Redesigning a helical minibinder for a nucleotidyltransferase domain

The binder, an 84-residue miniprotein, covered a mixed surface on a bacterial nucleotidyltransferase domain-containing protein. On one side ran an exposed helix bearing both leucines and polar side chains. Beside it lay strands with an acidic patch, and beyond them an aromatic loop. The binder's first helix rested on the target helix, while its third reached across all three regions.

Target sequence: MRTKITKDDGIRIAKELKKLFVKRGYPIKELRIFGSVSRDDTNPQSDIDIAVLCSPFLKTKHDENTQFLLDSKEVDLRIQTICLHPEDLDNKYFGLAQEIKKNGIKI

Starting binder: MKFLLELIKYVAFALSEIMENFSRKNYKKIKKQMKEFVDKTIEEAFKYVSPEDREEVKRVLENVLKQYRWVLENEMEKKLEEAQ

This is the structural model for those sequences.
């Protein structure tokens, strides 16, 4: 049975993920924790939601999302990633991106 | 944990392929196909996993499905906004 993920656990794990991404040469601008971990409102079933802000480096954002998903499982199986490009944060109609911009914990 | 990582890769690439050509018209069908694929894959994986490990395998694969559904939903939201 897994224990509850604290905000501090999430931050540590996200820092590990950032190190991996930088080591692999991805053009990472920043990572942000959001969702229940960022609110310190988790249960043992909670995911670690991480936004990965990057410059485009693969053919599509979908390819980038898949690469980040696969890499994240090497760090912690509870990680959930979403790839954002800089213009996503400027899209006022992209609700998730605005939530991440406003309330995300920068790593 | 080689077996679980290979399952994750298999599911990830299959879901990626299923959602490659999604549109407003087929969005709900694609979501259903993704879930059916993952549910079937979990059921098959149970044949190769001890009873003690089955819940973890299920949870991990459902988390992969959740992430791809989340990506799909956000991409759909973006398509709707671009059409305005």
């Amino acid at each position: 049975m897994r224990t509850k993920i604290t905000k501090d656990d999430g931050i540590r794990i996200a820092k590990e993920l950032k190190k991996l991404f930088v080591k692999r040469g991805y053009p990472i601008k920043e990572l942000r924790i959001f969702g229940s971990v960022s609110r310190d409102d988790t249960n043992p079933q909670s995911d670690i939601d991480i936004a990965v802000l990057c410059s485009p480096f693969l053919k599509t954002k979908h390819d980038e999302n898949t690469q980040f998903l696969l890499d994240s499982k090497e760090v912690d199986l509870r990680i959930q990633t979403i790839c954002l490009h800089p213009e996503d944060l400027d899209n006022k109609y992209f609700g998730l991106a605005q939530e991440i911009k406003k309330n995300g914990i920068k790593i | 944990m080689k077996f679980l990582l290979e399952l994750i890769k298999y599911v990830a690439f299959a879901l990626s392929e299923i959602m490659e050509n999604f549109s407003r018209k087929n969005y709900k069908k694609i979501k259903k196909q993704m879930k059916e694929f993952v549910d079937k894959t979990i059921e098959e994986a149970f044949k190769y996993v001890s009873p003690e490990d089955r819940e973890e395998v299920k949870r991990v694969l459902e988390n992969v499905l959740k992430q791809y559904r989340w990506v799909l939903e956000n991409e759909m939201e973006k398509k709707l906004e671009e059409a305005q």

All structures and outcomes here were computed, and no claim about binding was checked by experiment. Each step made substitutions in the working design, the best binder up to that point, and was judged against it.

1. Valine 71 to methionine and asparagine 74 to phenylalanine, both in the third helix, made the binder more likely to bind, by the model. Met71 kept the valine's contact with target Asn65. Phe74 left the target's Ile82 and Leu96 for its Lys61 and Asp88, while staying against Phe94. Aromatic packing may have helped, though the substitutions were not separated. Both entered the working design.

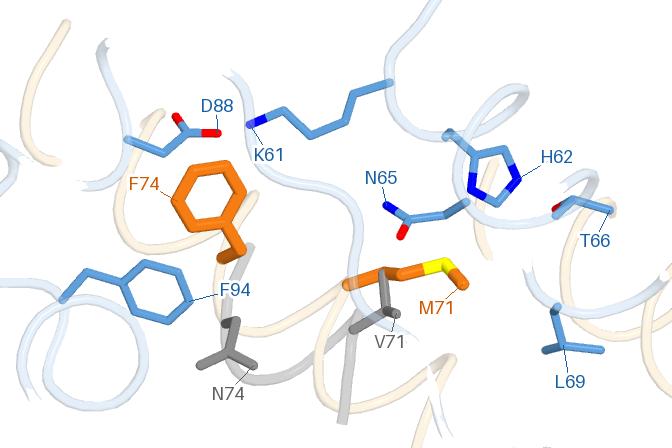
Asparagine 74 to phenylalanine and valine 71 to methionine near target Lys61, Asn65, Asp88 and Phe94, with old side chains gray, new ones orange and target residues blue. Only one of the repeated predictions is pictured each time, with dashes for its possible hydrogen bonds; the text goes by what most predictions agree on, which may be fewer bonds.

2. With serine 16 to glycine in the first helix and glutamate 56 to tyrosine in the third, the model rated binding far less likely. Tyr56 settled against target Leu77, which the glutamate had only grazed, but Gly16 lost the serine's hydrogen bond and packing with target His62. Other first-helix contacts also slipped, suggesting a loosened helix. Neither was kept.

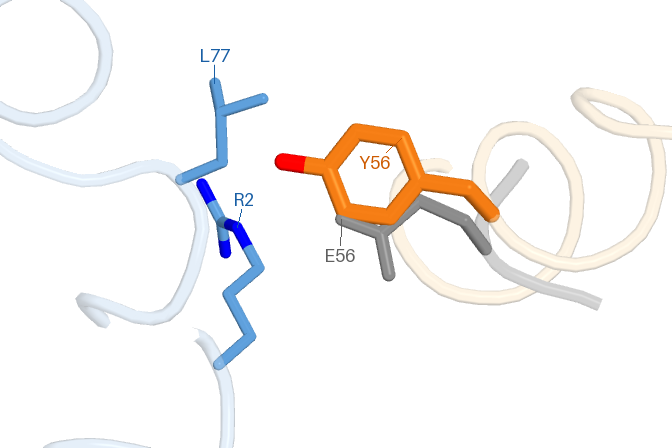
Glutamate 56 to tyrosine, beside target Arg2 and Leu77.

3. Glutamate 81 to lysine, near the end of the third helix, left the predicted likelihood of binding about the same. A hydrogen bond to target Asn91 gave way to packing on target Tyr93, apparently an even trade. The glutamate stayed.

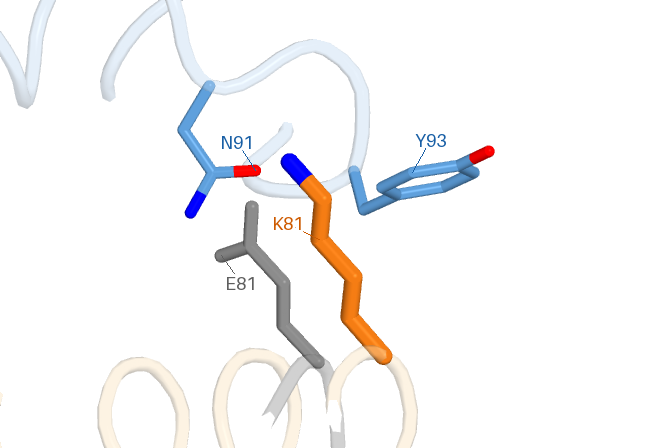
Glutamate 81 to lysine, with target Asn91 and Tyr93.

4. After tryptophan 70 to lysine and methionine 71 to histidine, the design was about as likely to bind, by the model. The tryptophan had spread across the target's Phe34, Asp49, Gln80, Thr81, Ile82 and Leu96. Lysine replaced all that with a salt bridge to Asp49, while His71 touched target Asn65 and Ile82. Charge pairing may have offset the lost packing. Neither was adopted.

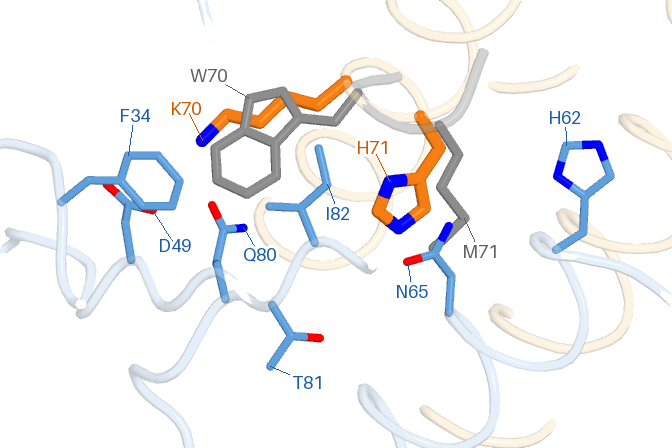
Tryptophan 70 to lysine and methionine 71 to histidine, among target Phe34, Asp49, Asn65 and Ile82.

5. Leucine 5 to phenylalanine, asparagine 63 to leucine and tyrosine 68 to glutamate lowered the modelled likelihood of binding. Phe5 still lay against target Lys73. Leu63 put a nonpolar group against target Asp47, where there had been a hydrogen bond. Glu68 bonded to target His62 but gave up the tyrosine's contacts with Thr66 and Leu69. Either polarity change could have been costly, and all three were dropped.

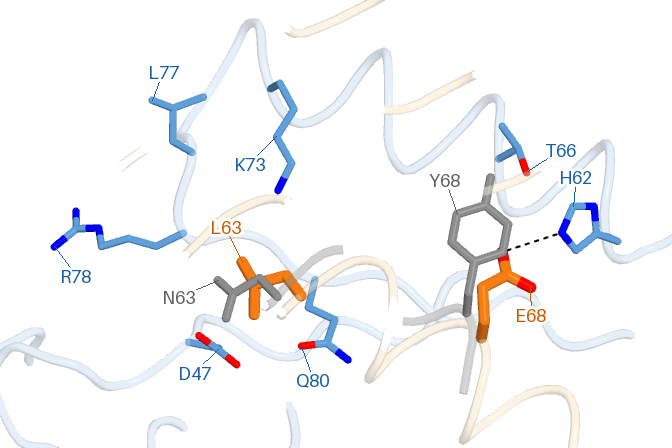
Asparagine 63 to leucine and tyrosine 68 to glutamate, near target Asp47, His62, Thr66 and Gln80.

6. Isoleucine 8 to methionine, serine 16 to glycine and tryptophan 70 to arginine gave a design far less likely to bind, by the model. Met8 added target Leu70 to its contact with Lys73, and Arg70 paired with target Asp49. As in step 2, Gly16 let go of target His62, and the binder's Leu5 and Phe13 lost contacts. That repetition cast suspicion on glycine in this setting. The working design was unchanged.

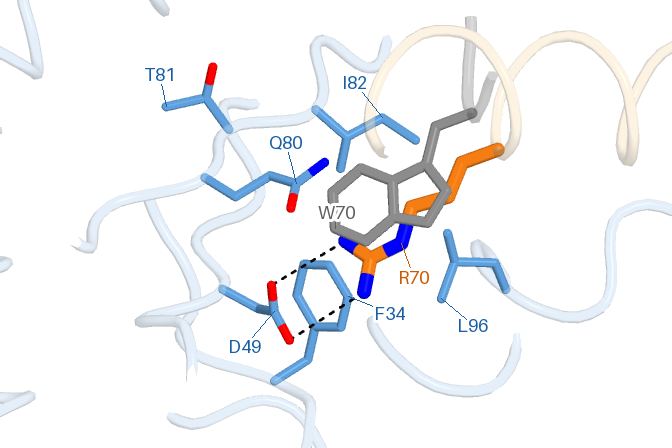
Tryptophan 70 to arginine, among target Phe34, Asp49 and Leu96.

7. Tryptophan 70 to arginine, on its own, raised the predicted likelihood of binding. The arginine formed a salt bridge with target Asp49 and retained packing on Phe34, Ile82 and Leu96. Its long chain and charged tip seemed to suit a hydrophobic patch bordered by an acid. It was kept, and step 6's loss evidently involved the accompanying substitutions.

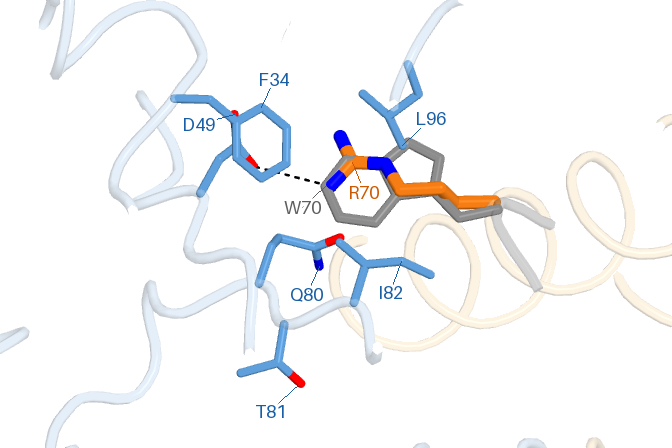
Tryptophan 70 to arginine, with target Phe34, Asp49, Ile82 and Leu96.

8. Arginine 59 to asparagine and glutamate 81 to serine made little difference to the modelled chance of binding. The third-helix arginine had only brushed target Gln45, so there was little to lose when asparagine made no lasting contact. Ser81 preserved the hydrogen bond to target Asn91 and touched Tyr93. Neither went forward.

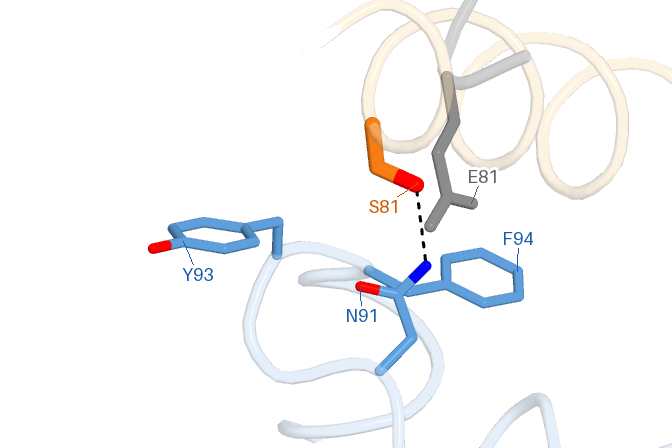
Glutamate 81 to serine, beside target Asn91, Tyr93 and Phe94.

9. Serine 16 to glycine, tyrosine 68 to serine and glutamate 77 to alanine produced a binder more likely to bind, by the model. Gly16 and Ser68 scarcely reached target His62, but the binder's Ala12 gained a backbone hydrogen bond to it. Ala77 kept the glutamate's contact with target Phe94 and added Tyr93 and a backbone bond to Asn91. Smaller side chains perhaps let the helices sit closer. All three were kept, so glycine 16 was acceptable in this company.

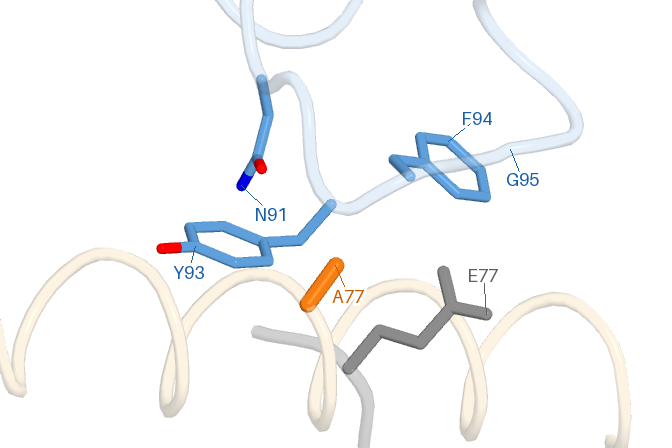
Glutamate 77 to alanine, against target Asn91, Tyr93 and Phe94.

10. The model found binding far less likely with glutamine 67 to asparagine and alanine 77 to arginine. The glutamine had bridged the target's helix and strand, bonding to the backbones of Asn65 and Thr81 and to the Thr81 side chain. The shorter asparagine rearranged that network. Arg77 touched target Phe94 but lost Asn91 and Tyr93, possibly through crowding. Both were discarded.

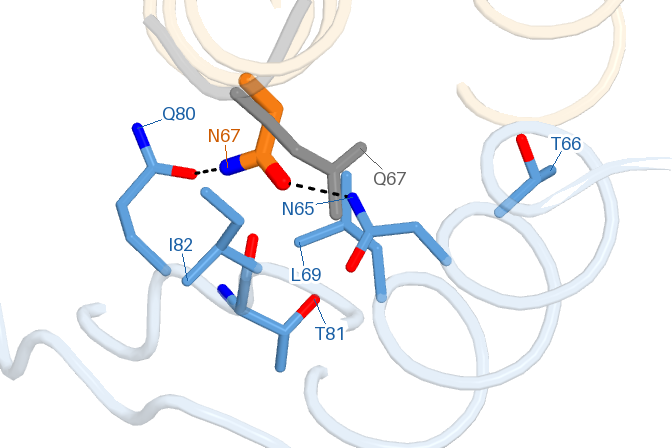
Glutamine 67 to asparagine, among target Asn65, Leu69, Gln80 and Thr81.

11. Methionine 1 to tryptophan and arginine 70 to tyrosine sharply reduced the predicted likelihood of binding. At the binder's amino terminus, Trp1 added target Lys73 to its contact with Leu77. Tyr70 preserved the arginine's hydrophobic contacts but could not form the salt bridge to target Asp49. That plausibly contributed, although the tryptophan may share the blame. Neither was retained.

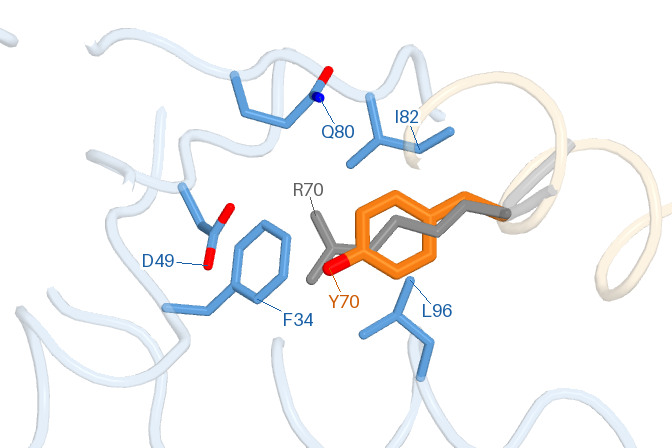
Arginine 70 to tyrosine, with target Phe34, Asp49, Ile82 and Leu96.

12. Valine 64 to isoleucine with glutamate 81 to phenylalanine left the design far less likely to bind, by the model. Ile64, in the third helix, lay on target Leu69 as valine had. Phe81 kept target Tyr93 but lost Asn91, and the binder's Lys66 lost its salt bridge to target Asp47. Added bulk may have shifted the helix, since losing the Asn91 bond had cost little in step 3. Both were set aside.

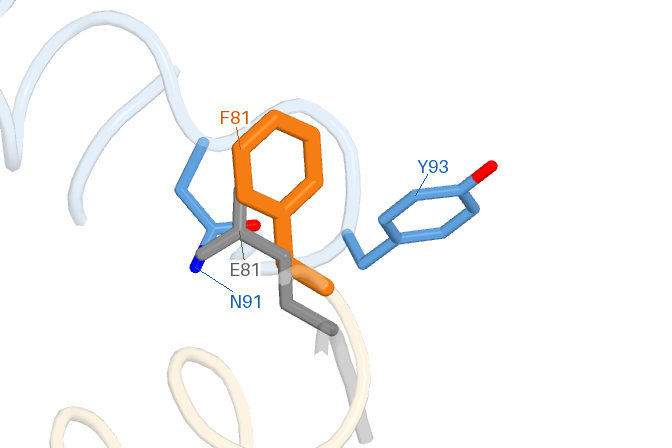
Glutamate 81 to phenylalanine, beside target Asn91 and Tyr93.

13. Isoleucine 8 to methionine and asparagine 63 to glycine improved the modelled chance of binding. Met8 added target Leu69 to the isoleucine's contacts with Leu70 and Lys73. Gly63 gave up hydrogen bonds to target Asp47, Lys73 and Ile79, keeping only its backbone bond to Gln80. Broader packing or a closer fit may have outweighed those losses. Both joined the working design, so every substitution from step 6 had now been accepted in another context.

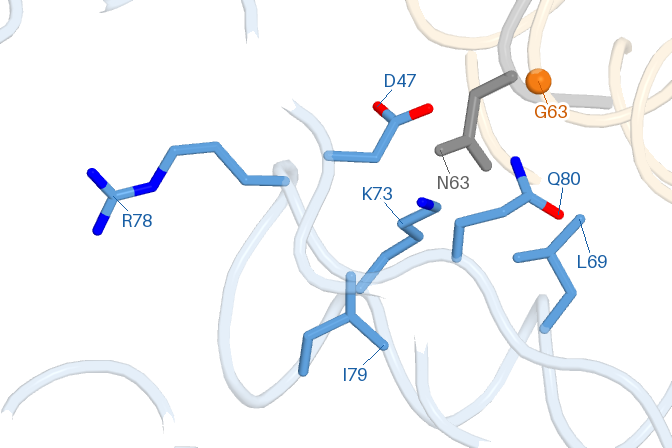
Asparagine 63 to glycine, among target Asp47, Lys73, Ile79 and Gln80.

14. With alanine 12 to glycine, glutamate 56 to arginine and alanine 77 to valine, binding became less likely, by the model. Gly12 lost the alanine's packing on target Thr66, while Arg56 still touched target Leu77. Val77 stayed on target Tyr93 and Phe94 but lost the backbone bond to Asn91, and neighbouring binder residues lost their hold on that loop. The branched valine may have propped the helix away. None was kept.

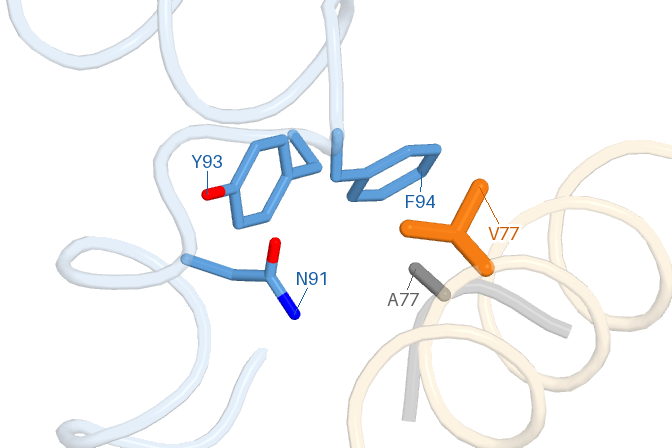
Alanine 77 to valine, against target Asn91, Tyr93 and Phe94.

15. Glutamate 81 to lysine, tried in this newer background, left the design about as likely to bind, by the model. Lysine packed against target Asn91 and Tyr93 without the glutamate's hydrogen bond, suggesting that charge mattered little here. The glutamate remained.

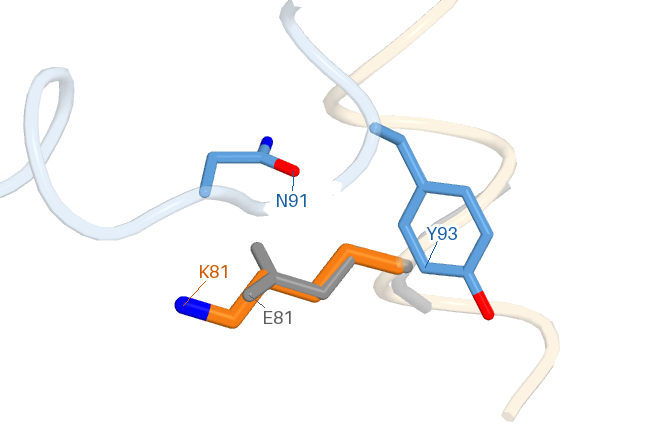
Glutamate 81 to lysine, next to target Asn91 and Tyr93.

16. Lysine 9 to arginine, valine 60 to leucine and leucine 80 to isoleucine made binding more likely in the model. Arg9 and Ile80 kept their predecessors' contacts with target Leu70 and Tyr93, respectively. Leu60 reached target Lys73, where the shorter valine had made no lasting contact, and the binder's Arg59 gained packing on target Arg2. The extra reach may have helped, but it was not tested alone. All three were carried forward.

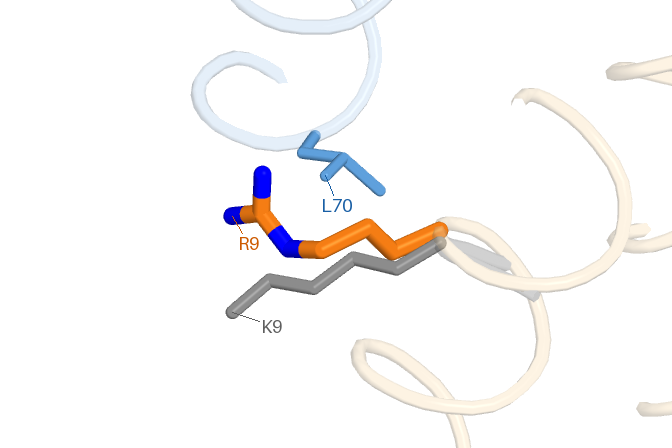
Lysine 9 to arginine, beside target Leu70.

17. Alanine 12 to serine, arginine 59 to proline and glutamate 73 to lysine left the predicted chance of binding essentially unchanged. Ser12 added hydrogen bonds to target His62 and Thr66, while the binder's Lys73 drifted from target Phe94. Pro59 lost the arginine's salt bridge to target Asp47 and bonds to Gln45 and Ser46, but also removed a positive charge near Arg2. Gains and losses may have cancelled, and the working design stood.

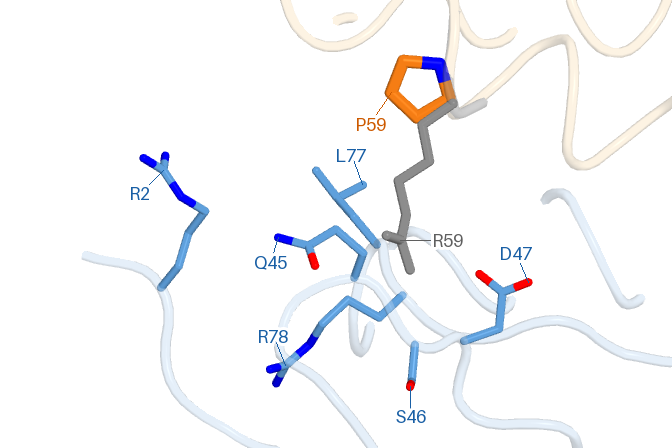
Arginine 59 to proline, near target Arg2, Gln45, Ser46 and Asp47.

18. Arginine 70 to serine and lysine 78 to phenylalanine made the design less likely to bind, by the model. Ser70 touched only target Ile82, forfeiting the Asp49 salt bridge and the packing on Phe34 and Leu96. Position 78 hardly reached target Asn91 in either form, so the serine was the likelier cause. Neither was adopted.

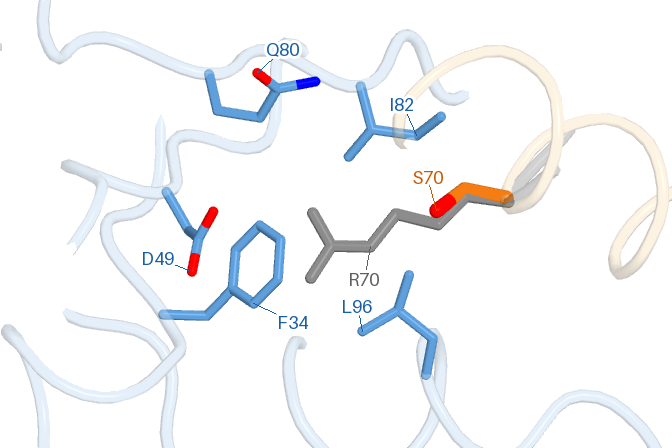
Arginine 70 to serine, among target Phe34, Asp49, Ile82 and Leu96.

The best design overall came from step 16 and carried the substitutions from steps 1, 7, 9, 13 and 16. The model was confident in its interface and rated it far more likely to bind than the starting binder.

Final binder: MKFLLELMRYVAFALGEIMENFSRKNYKKIKKQMKEFVDKTIEEAFKYVSPEDREEVKRLLEGVLKQSRRMLEFEMAKKIEEAQ

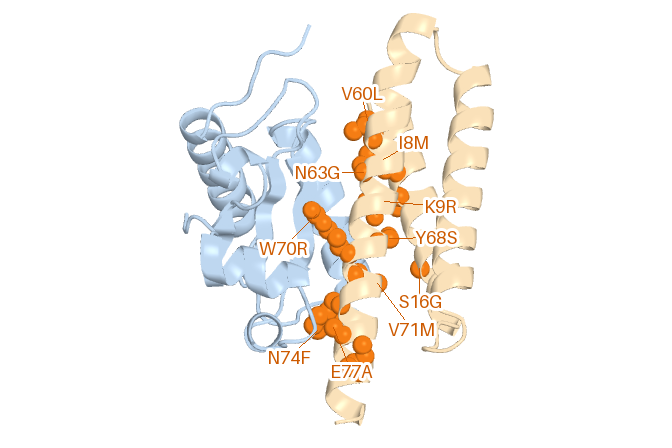
The final complex, with the target pale blue, the binder pale orange and side chains that differ from the start as orange spheres.

For this target, the predictions favored a long, positively charged side chain at binder position 70, pairing with target Asp49 while packing on Phe34 and Leu96. Arginine there was the only gain traced to a single substitution. Nearby, the binder's Lys66 paired with target Asp47 and Asp49, and its Gln67 tied the target's helix to its strand. The favored designs covered the target's Leu69, Leu70 and Lys73 with aliphatic chains from binder positions 5, 8 and 60, and met its aromatic loop with Phe74, Ala77 and Ile80. They also had small residues at binder positions 12, 63 and 77, perhaps allowing a close backbone approach, while position 81 accepted polar residues of varied charge.

The predictions argued against giving up the charge at binder position 70, shortening Gln67, enlarging Ala77 or placing phenylalanine at 81, though each warning came from combined substitutions. Glycine 16 was favored only alongside the smaller side chains at 68 and 77.